A phenylalanine sits on a loop of ClpS, right after two aspartates, setting an oily ring beside negative charge. A second loop nearby offers a similar mix of glutamate, phenylalanine, proline and leucines. ClpS, the bacterial adapter protein of the ATP-dependent Clp protease, is the target here for a 70-residue, four-helix minibinder.

Target sequence: MAVSKTADGVQTESRADERVEHPRLWRVLLHNDDFTTQEFVVRVLESVFNMPHAEAFAVMMHVHQAGVGMAGMFTRDVAETKVKATQQLAEQHEFPLLVTLEPDPEGARA

Starting binder: QGGPPFMYDWLLERGMSEEEIEELAEELKEALREAFENGEEIRSAWRQFLSDEEIDEFFREFHEYQEENQ

A model of the two together, with the target as the first chain:
């Protein structure tokens, strides 16, 4: 009986090995559109995401230039709260600002 | 432009040409910016270009789209 085995040497790290004790973070994304004003986006970032003005302006510019930008990263229930607050503020002001939520695929752990 | 083009597609579906949509978008952006800066009712800027029924329909459809993208 010949067992031929190539040592593949390596390295497979299990990706699930460190998932454990820390909740997965979720990214809240703002999406650019032609009609939501830049000033309103800054107000959202300042009031809902608690950014100082200079940071809010920089994130707004990134959203405008890249089409989408991260407003923050939080545990799931905090991120959902931020999404709802953003949607309510945009609805009150009748801006079609799209905000979405996605899990951080790699996170700081990857 | 970047980002999702929801309103452009909505206007195309209502029969506007791309040229008409671009012209409306430029004028509407300016009206929205002015209303927001002046603390005026934002609906008044929309109303320069769309009827109240069209505005309500647009936002109803936008909110449905938003729910699908949650």
């Amino acid at each position: 009986m010949a067992v031929s085995k190539t040592a593949d040497g390596v390295q497979t790290e299990s990706r699930a090995d460190e998932r454990v004790e820390h909740p997965r973070l979720w990214r809240v994304l703002l999406h650019n559109d032609d009609f939501t004003t830049q000033e309103f986006v800054v107000r959202v970032l300042e009031s809902v995401f608690n950014m100082p003005h200079a940071e809010a302006f920089a994130v707004m510019m990134h959203v405008h230039q890249a089409g989408v930008g991260m407003a923050g990263m939080f545990t799931r229930d905090v991120a959902e709260t931020k999404v709802k607050a953003t949607q309510q503020l945009a609805e009150q002001h009748e801006f079609p600002l799209l905000v979405t939520l996605e899990p951080d695929p790699e996170g700081a752990r990857a | 432009q970047g980002g999702p083009p929801f309103m452009y597609d909505w206007l195309l579906e209502r029969g506007m040409s791309e040229e008409e949509i671009e012209e409306l978008a430029e004028e509407l952006k300016e009206a929205l910016r002015e209303a927001f800066e002046n603390g005026e009712e934002i609906r008044s800027a929309w109303r320069q270009f769309l009827s109240d029924e069209e505005i309500d329909e647009f936002f109803r459809e936008f909110h449905e789209y938003q729910e699908e993208n949650q």

Every structure here is modeled, and every verdict on binding is a prediction drawn from those models, not a measurement.

At the start, binder helix 2 lies against target F35 and F95, helix 3 meets target E94 and F95, and helix 4 runs along target E94 to L98. Each round applies two mutations to the running best and is judged against it.

## Round 1

Should F59->L + Q66->R go into affinity maturation?

Result: No; the pair is predicted to undermine binding severely. In helix 4, R66 gains a salt bridge to target E91, but L59 keeps only target E94, losing F95 and P96. Binder W46 also loses its hydrogen bond to the target backbone. The new charge pair apparently cannot make up for the looser fit.

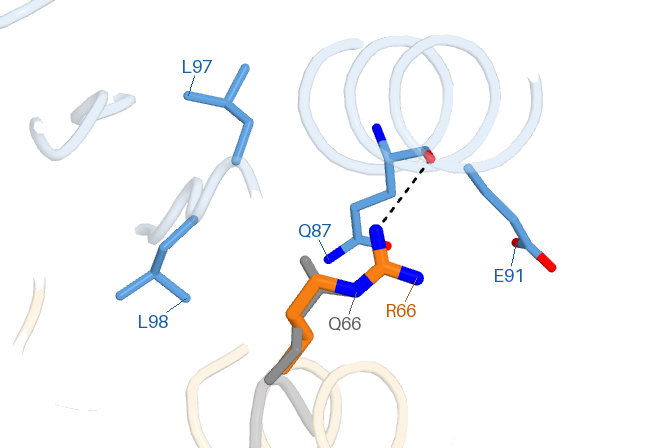
Q66->R, with the old side chain gray, the new one orange and target Q87, E91, L97 and L98 blue. Dashes in these pictures mark polar contacts in a single prediction; a bond that most other predictions lack is treated as absent in the text.

## Round 2

Should Y8->I + F58->T be avoided?

Result: Yes, predicted binding drops sharply. Binder F58 in helix 4 rests on target P96, a contact the small, polar threonine loses. Binder position 8 has no steady target contact either way, so any effect there is probably indirect.

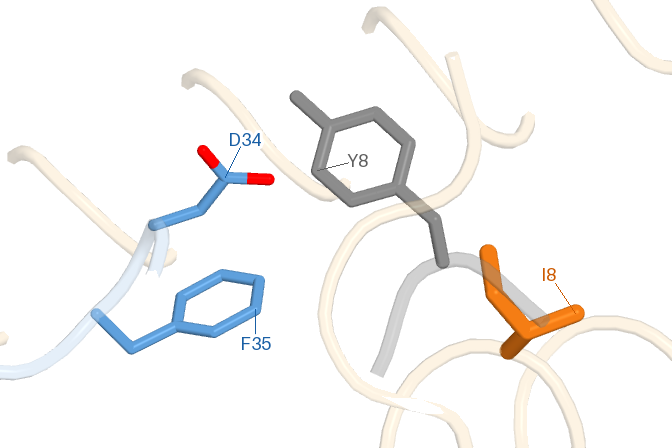
Y8->I, shown with target D34 and F35.

## Round 3

If the running best acquires L32->Y + Q66->V, which way does predicted binding move?

Result: Far downward, most likely. Binder L32 in helix 2 touches target F35 and F95, while Q66 meets target Q87 and L98. The variant cannot be placed reliably, so crowding by the larger tyrosine is only a possible explanation.

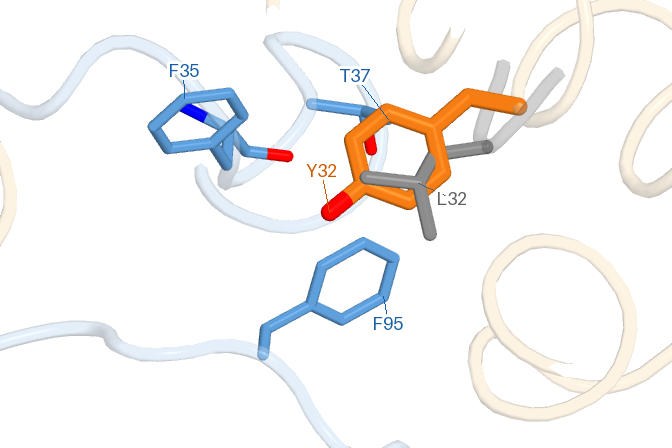
L32->Y laid onto the earlier design's pose, with target F35, T37 and F95.

## Round 4

In your opinion, does L32->F + F59->M push predicted affinity up or down?

Result: Down, by a wide margin. Both original side chains touch target F95, and the model finds no convincing arrangement for the variant. Since both replacements are hydrophobic, the loss suggests that shape matters here as well as oiliness.

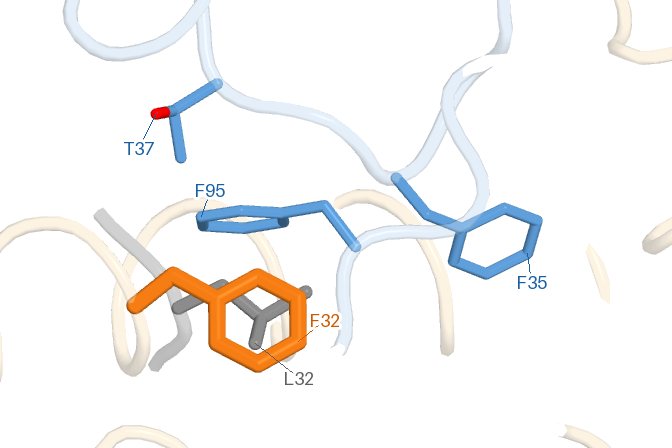
L32->F, shown with target F35, T37 and F95.

## Round 5

Should F36->Y + Q66->Y go into affinity maturation?

Result: No; modeled binding suffers badly. In helix 2, Y36 stays against target E39, F40 and F95 and hydrogen-bonds to target R43. Binder Y66 bonds to target Q87 and the V99 backbone, while binder Y65 loses target L98. These contacts, mostly gains, do not explain so large a drop.

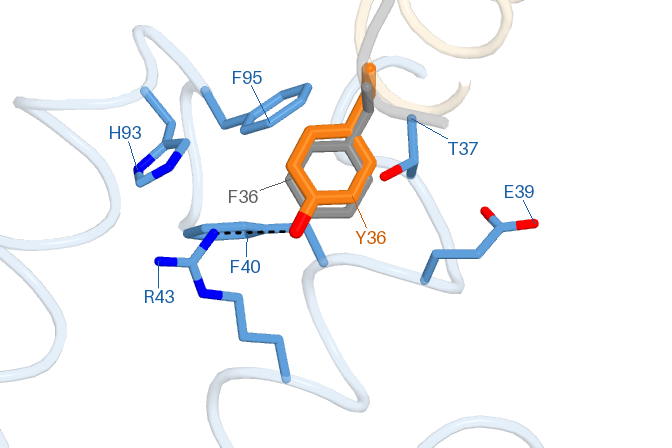
F36->Y among target E39, F40, R43 and F95.

## Round 6

Should Y8->F + Q66->W be avoided?

Result: Yes, predicted binding falls steeply. Binder W66 reaches target V83 and V99, bonding to the latter's backbone, and binder H63 bonds to target Q87. Binder F8 has no steady contact, and binder I42 loses target F95. That loss may matter, but the contacts offer no clear cause.

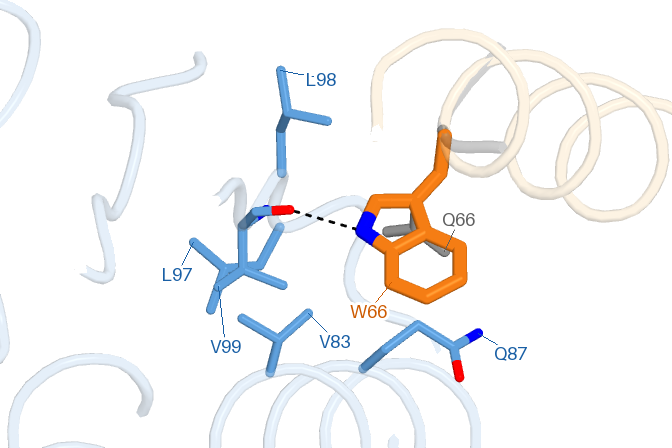
Q66->W, shown with target V83, Q87, L98 and V99.

## Round 7

Suppose the running best acquires F58->V + F59->Y: where does modeled binding go?

Result: Far downward, most likely. These neighboring helix 4 phenylalanines both touch target P96, and aromatic faces generally suit a proline ring. The variant has no dependable placement; removing one ring and adding a hydroxyl to the other may spoil that fit.

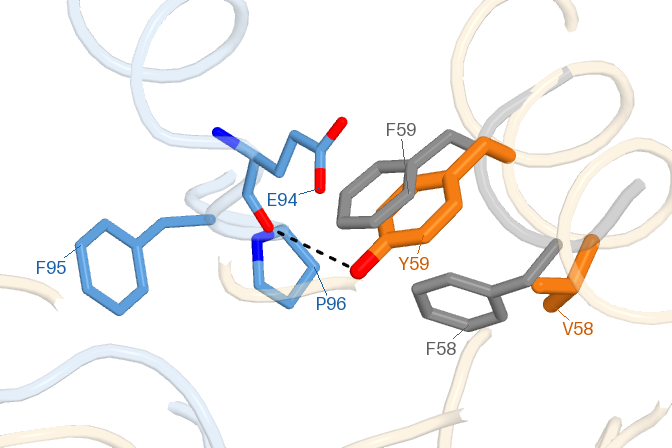
F58->V + F59->Y beside target E94, F95 and P96.

## Round 8

Would you expect G3->T + F59->V to push affinity up or down?

Result: Down, and heavily, in the prediction. Binder G3, in the opening loop, only grazes target N32 and G67, whereas F59 spans target E94 to P96. Valine is plausibly too short to cover that stretch, though the variant's position is too uncertain to confirm it.

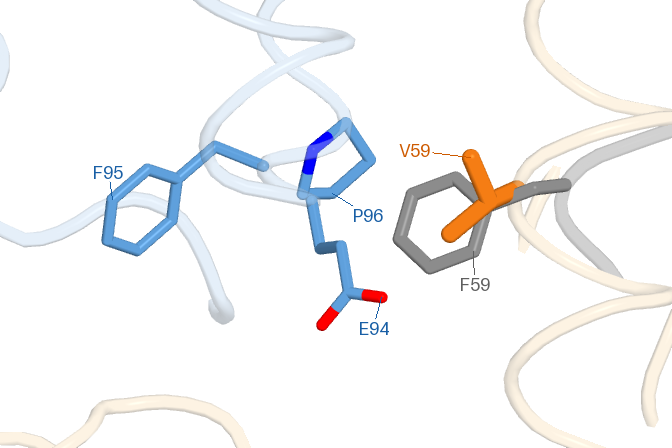
F59->V, shown with target E94, F95 and P96.

## Round 9

Should L28->A + Q66->R go into affinity maturation?

Result: Yes; the pair is predicted to boost binding, and both mutations join the running best. In helix 2, A28 still touches target F35 and L24 now reaches it too, perhaps because alanine leaves more room. Binder R66 keeps target Q87, loses L98 and forms a salt bridge with E91.

Q66->R also appears in round 1, which casts suspicion on F59->L there, though neither round isolates the arginine's contribution.

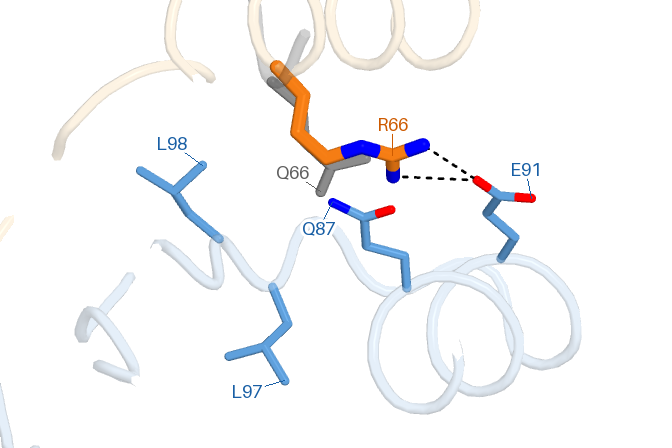
Q66->R, shown with target Q87, E91, L97 and L98.

## Round 10

Should G3->L + F59->K be avoided?

Result: Yes, computed binding drops a long way. Binder G3 only brushes target N32, while F59 covers target E94 to P96. Lysine might seem a match for the glutamate, but it probably cannot replace a ring against target F95 and P96. No reliable complex emerges to check this.

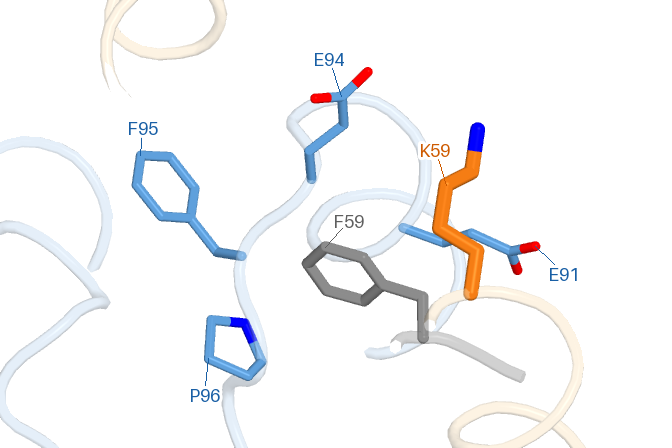
F59->K near target E91, E94, F95 and P96.

## Round 11

If the running best acquires F36->Y + R43->T, which way does predicted binding move?

Result: Steeply downward, most likely. Binder Y36 again hydrogen-bonds to target R43. The binder's own R43, in helix 3, has a salt bridge to target E94 that threonine replaces with a neutral hydrogen bond. Binder F59 and F62 also lose target F95 and L97, respectively. Lost charge pairing and looser packing may both contribute.

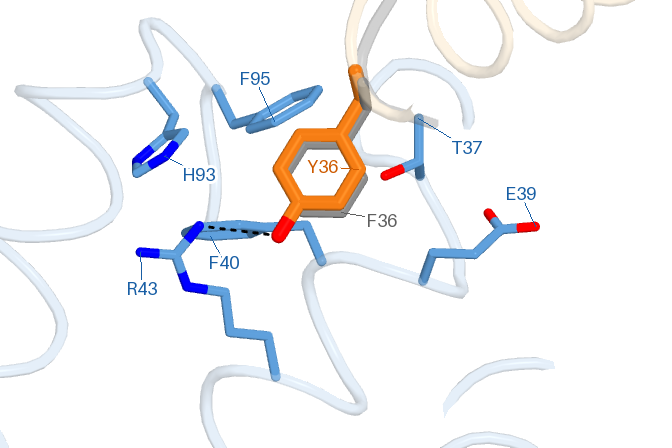
F36->Y among target E39, F40, R43, H93 and F95.

## Round 12

What is your view: does G2->L + L32->Y push modeled affinity up or down?

Result: Down, by a lot. Binder G2 only skims target N32 and D33, and the variant's placement is unresolved. An aromatic at binder position 32 has now fared badly beside three different mutations, suggesting that the space next to target F35 suits leucine better.

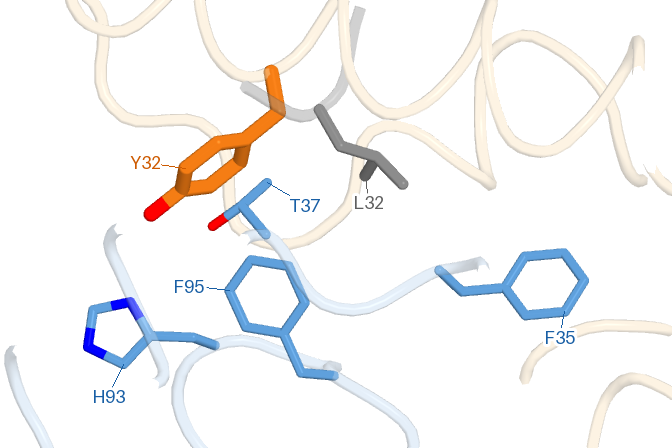
L32->Y, shown with target F35, T37, H93 and F95.

## Round 13

Should A28->S + F62->R go into affinity maturation?

Result: No; the pair is expected to weaken binding greatly. Binder A28 touches target F35, and F62 in helix 4 lies along target P96, L97 and L98. Both mutations bring polar groups to nonpolar surfaces, a likely mismatch, although the new contacts cannot be modeled with confidence.

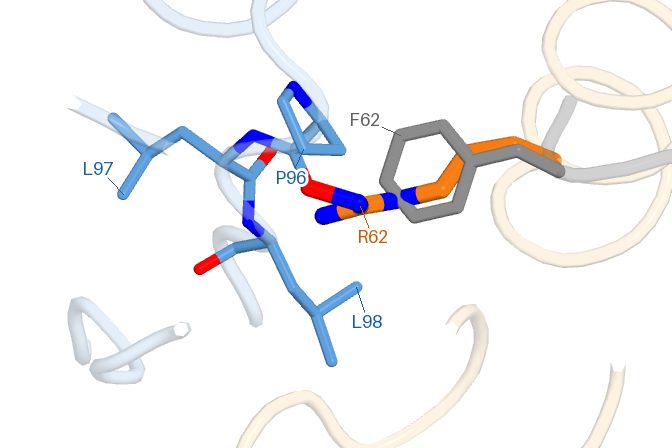
F62->R beside target P96, L97 and L98.

## Round 14

Should F59->L + R66->W be avoided?

Result: Yes, predicted binding plunges. Helix 4 gives up both its ring against target E94 to P96 and its salt bridge to target E91. Without a trustworthy arrangement for the variant, either loss could be responsible.

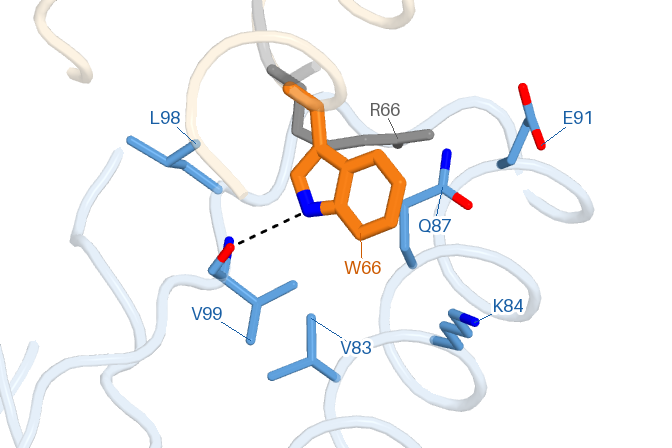
R66->W, shown with target V83, Q87, E91 and L98.

## Round 15

Suppose the running best acquires I42->W + R43->Y: where does computed binding go?

Result: Far downward, most likely. In helix 3, I42 fits against target H93 and F95, and binder R43 pairs with target E94. Two bulky aromatics remove that charge and may crowd the target loop, but the model does not settle on a placement.

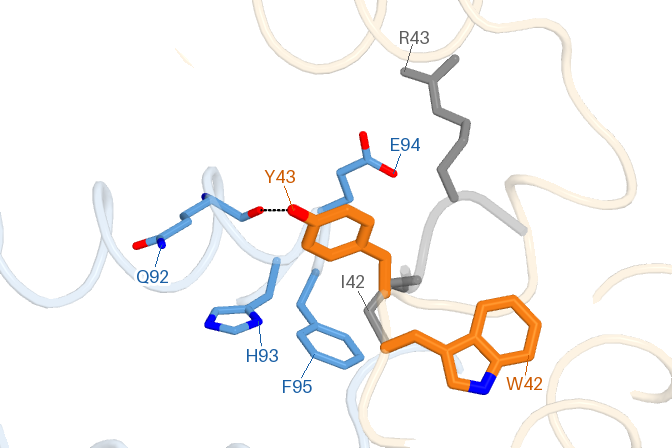
I42->W + R43->Y beside target Q92, H93, E94 and F95.

## Round 16

In your opinion, does P4->H + H63->R push predicted affinity up or down?

Result: Up, and both mutations are carried forward. In helix 4, H63 hardly reaches target E91, whereas the longer, positively charged arginine forms a salt bridge with it. Binder P4 has no steady contact by this stage, and histidine lightly touches target H31 and L98. The salt bridge is the more visible change, but the two effects are not separated.

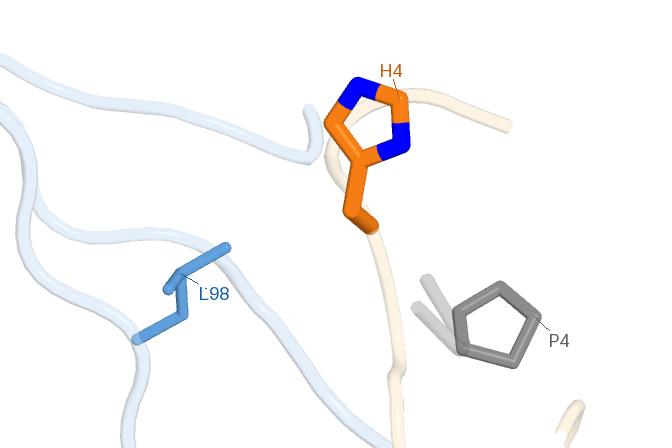
P4->H near target L98, with the old binder laid onto the new pose.

## Round 17

Should W46->Y + L50->F go into affinity maturation?

Result: Yes; modeled binding improves, and this becomes the running best. In helix 3, Y46 preserves tryptophan's contact with target F35 and its hydrogen bond to the target E94 backbone, and now also rests against E94. Binder loop position 50, previously without a steady contact, reaches target F35 as phenylalanine.

Binder H4 also settles against target H31 and D33 and bonds to the P96 backbone, while binder A25 loses target F35 and binder R43 loses its backbone bond to target E94. A more aromatic enclosure of target F35 plausibly helps offset those losses.

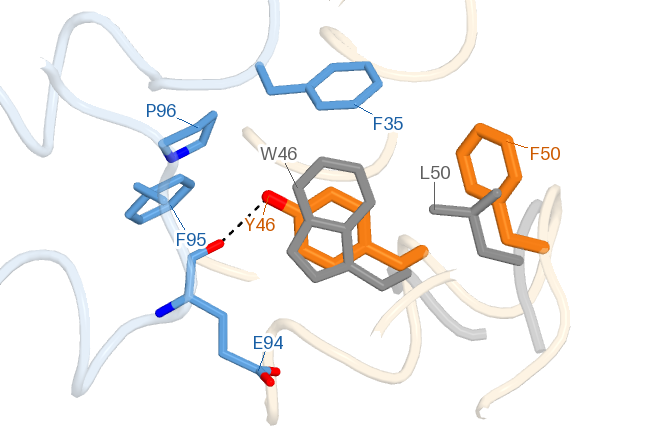
W46->Y + L50->F, shown with target F35, E94, F95 and P96.

## Round 18

Should M7->Y + F58->L be avoided?

Result: Yes, predicted binding drops sharply. In helix 1, Y7 keeps methionine's contacts with target D34 and F35 and adds hydrogen bonds to D34. However, binder L58 loses target P96, and binder H4 loses target H31 and its bonds to the N32 and P96 backbones. The new bonds seem a poor trade.

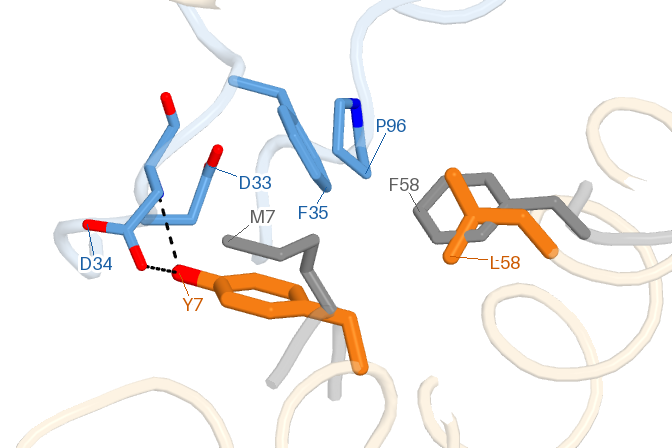
M7->Y + F58->L, shown with target D33, D34, F35 and P96.

## Round 19

If the running best acquires M7->F + F36->K, which way does modeled binding move?

Result: Far downward, most likely. Binder K36 forms a salt bridge with target E39 but gives up the ring's contacts with target F40, R43 and F95. Binder F7 loses target D34, binder H4 loses much of its hold, and binder D56 comes near the like-charged target E94. The added charge pair probably cannot repay so much lost packing.

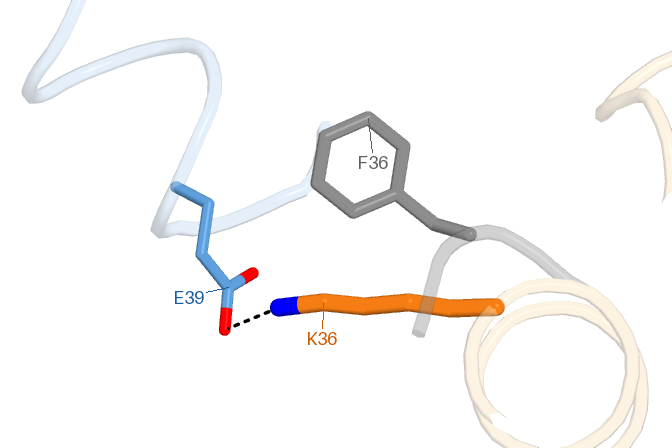
F36->K near target E39, with the old binder laid onto the new pose.

## The overall best

Which design comes out on top?

The design from round 17 does, carrying P4->H + L28->A + W46->Y + L50->F + H63->R + Q66->R. It is predicted to bind far better than the start, and its interface is modeled with confidence.

Final binder: QGGHPFMYDWLLERGMSEEEIEELAEEAKEALREAFENGEEIRSAYRQFFSDEEIDEFFREFREYREENQ

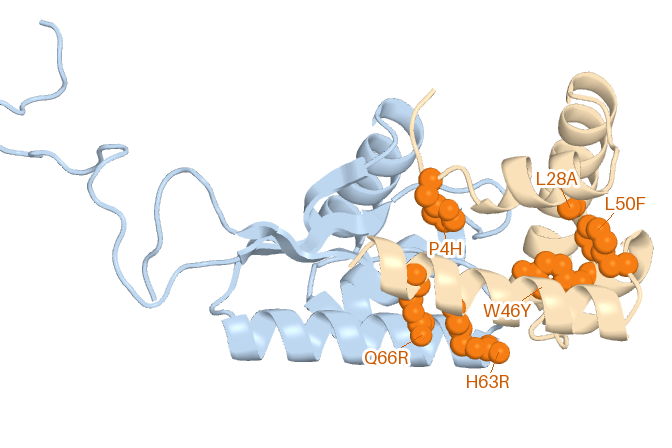
The final complex, with the target pale blue, the binder pale orange and side chains that differ from the start as orange spheres.

## What does ClpS want from a binder?

The predictions favor a hydrophobic enclosure around target F35, built from binder M7, L24, A28, L32, Y46, F50 and F58. Within it, they lean toward a small residue at 28, leucine at 32 and aromatics at 46 and 50. They also favor phenylalanines at binder 58, 59 and 62 along target E94 to L98, and at binder 36 against target F40 and F95.

Around this core, the favored designs meet acidic residues with positive charge: binder K29 with target D34, binder R43 with target E94, and binder R66 with target E91. Binder R63 also pairs with target E91 when introduced, though that is not among the final design's steady contacts. Binder H4 and Y46 supply hydrogen bonds to the target backbone.

On the binder, the predictions argue against replacing the phenylalanines at 36, 58, 59 and 62, even with tyrosine at 36 or 59. They also disfavor aromatics at 7, 32 or 66 and losing the charge at 43. Because mutations come in pairs, each preference is an inference. Overall, new hydrogen bonds and salt bridges accompany better predicted binding only where those four phenylalanines stay in place.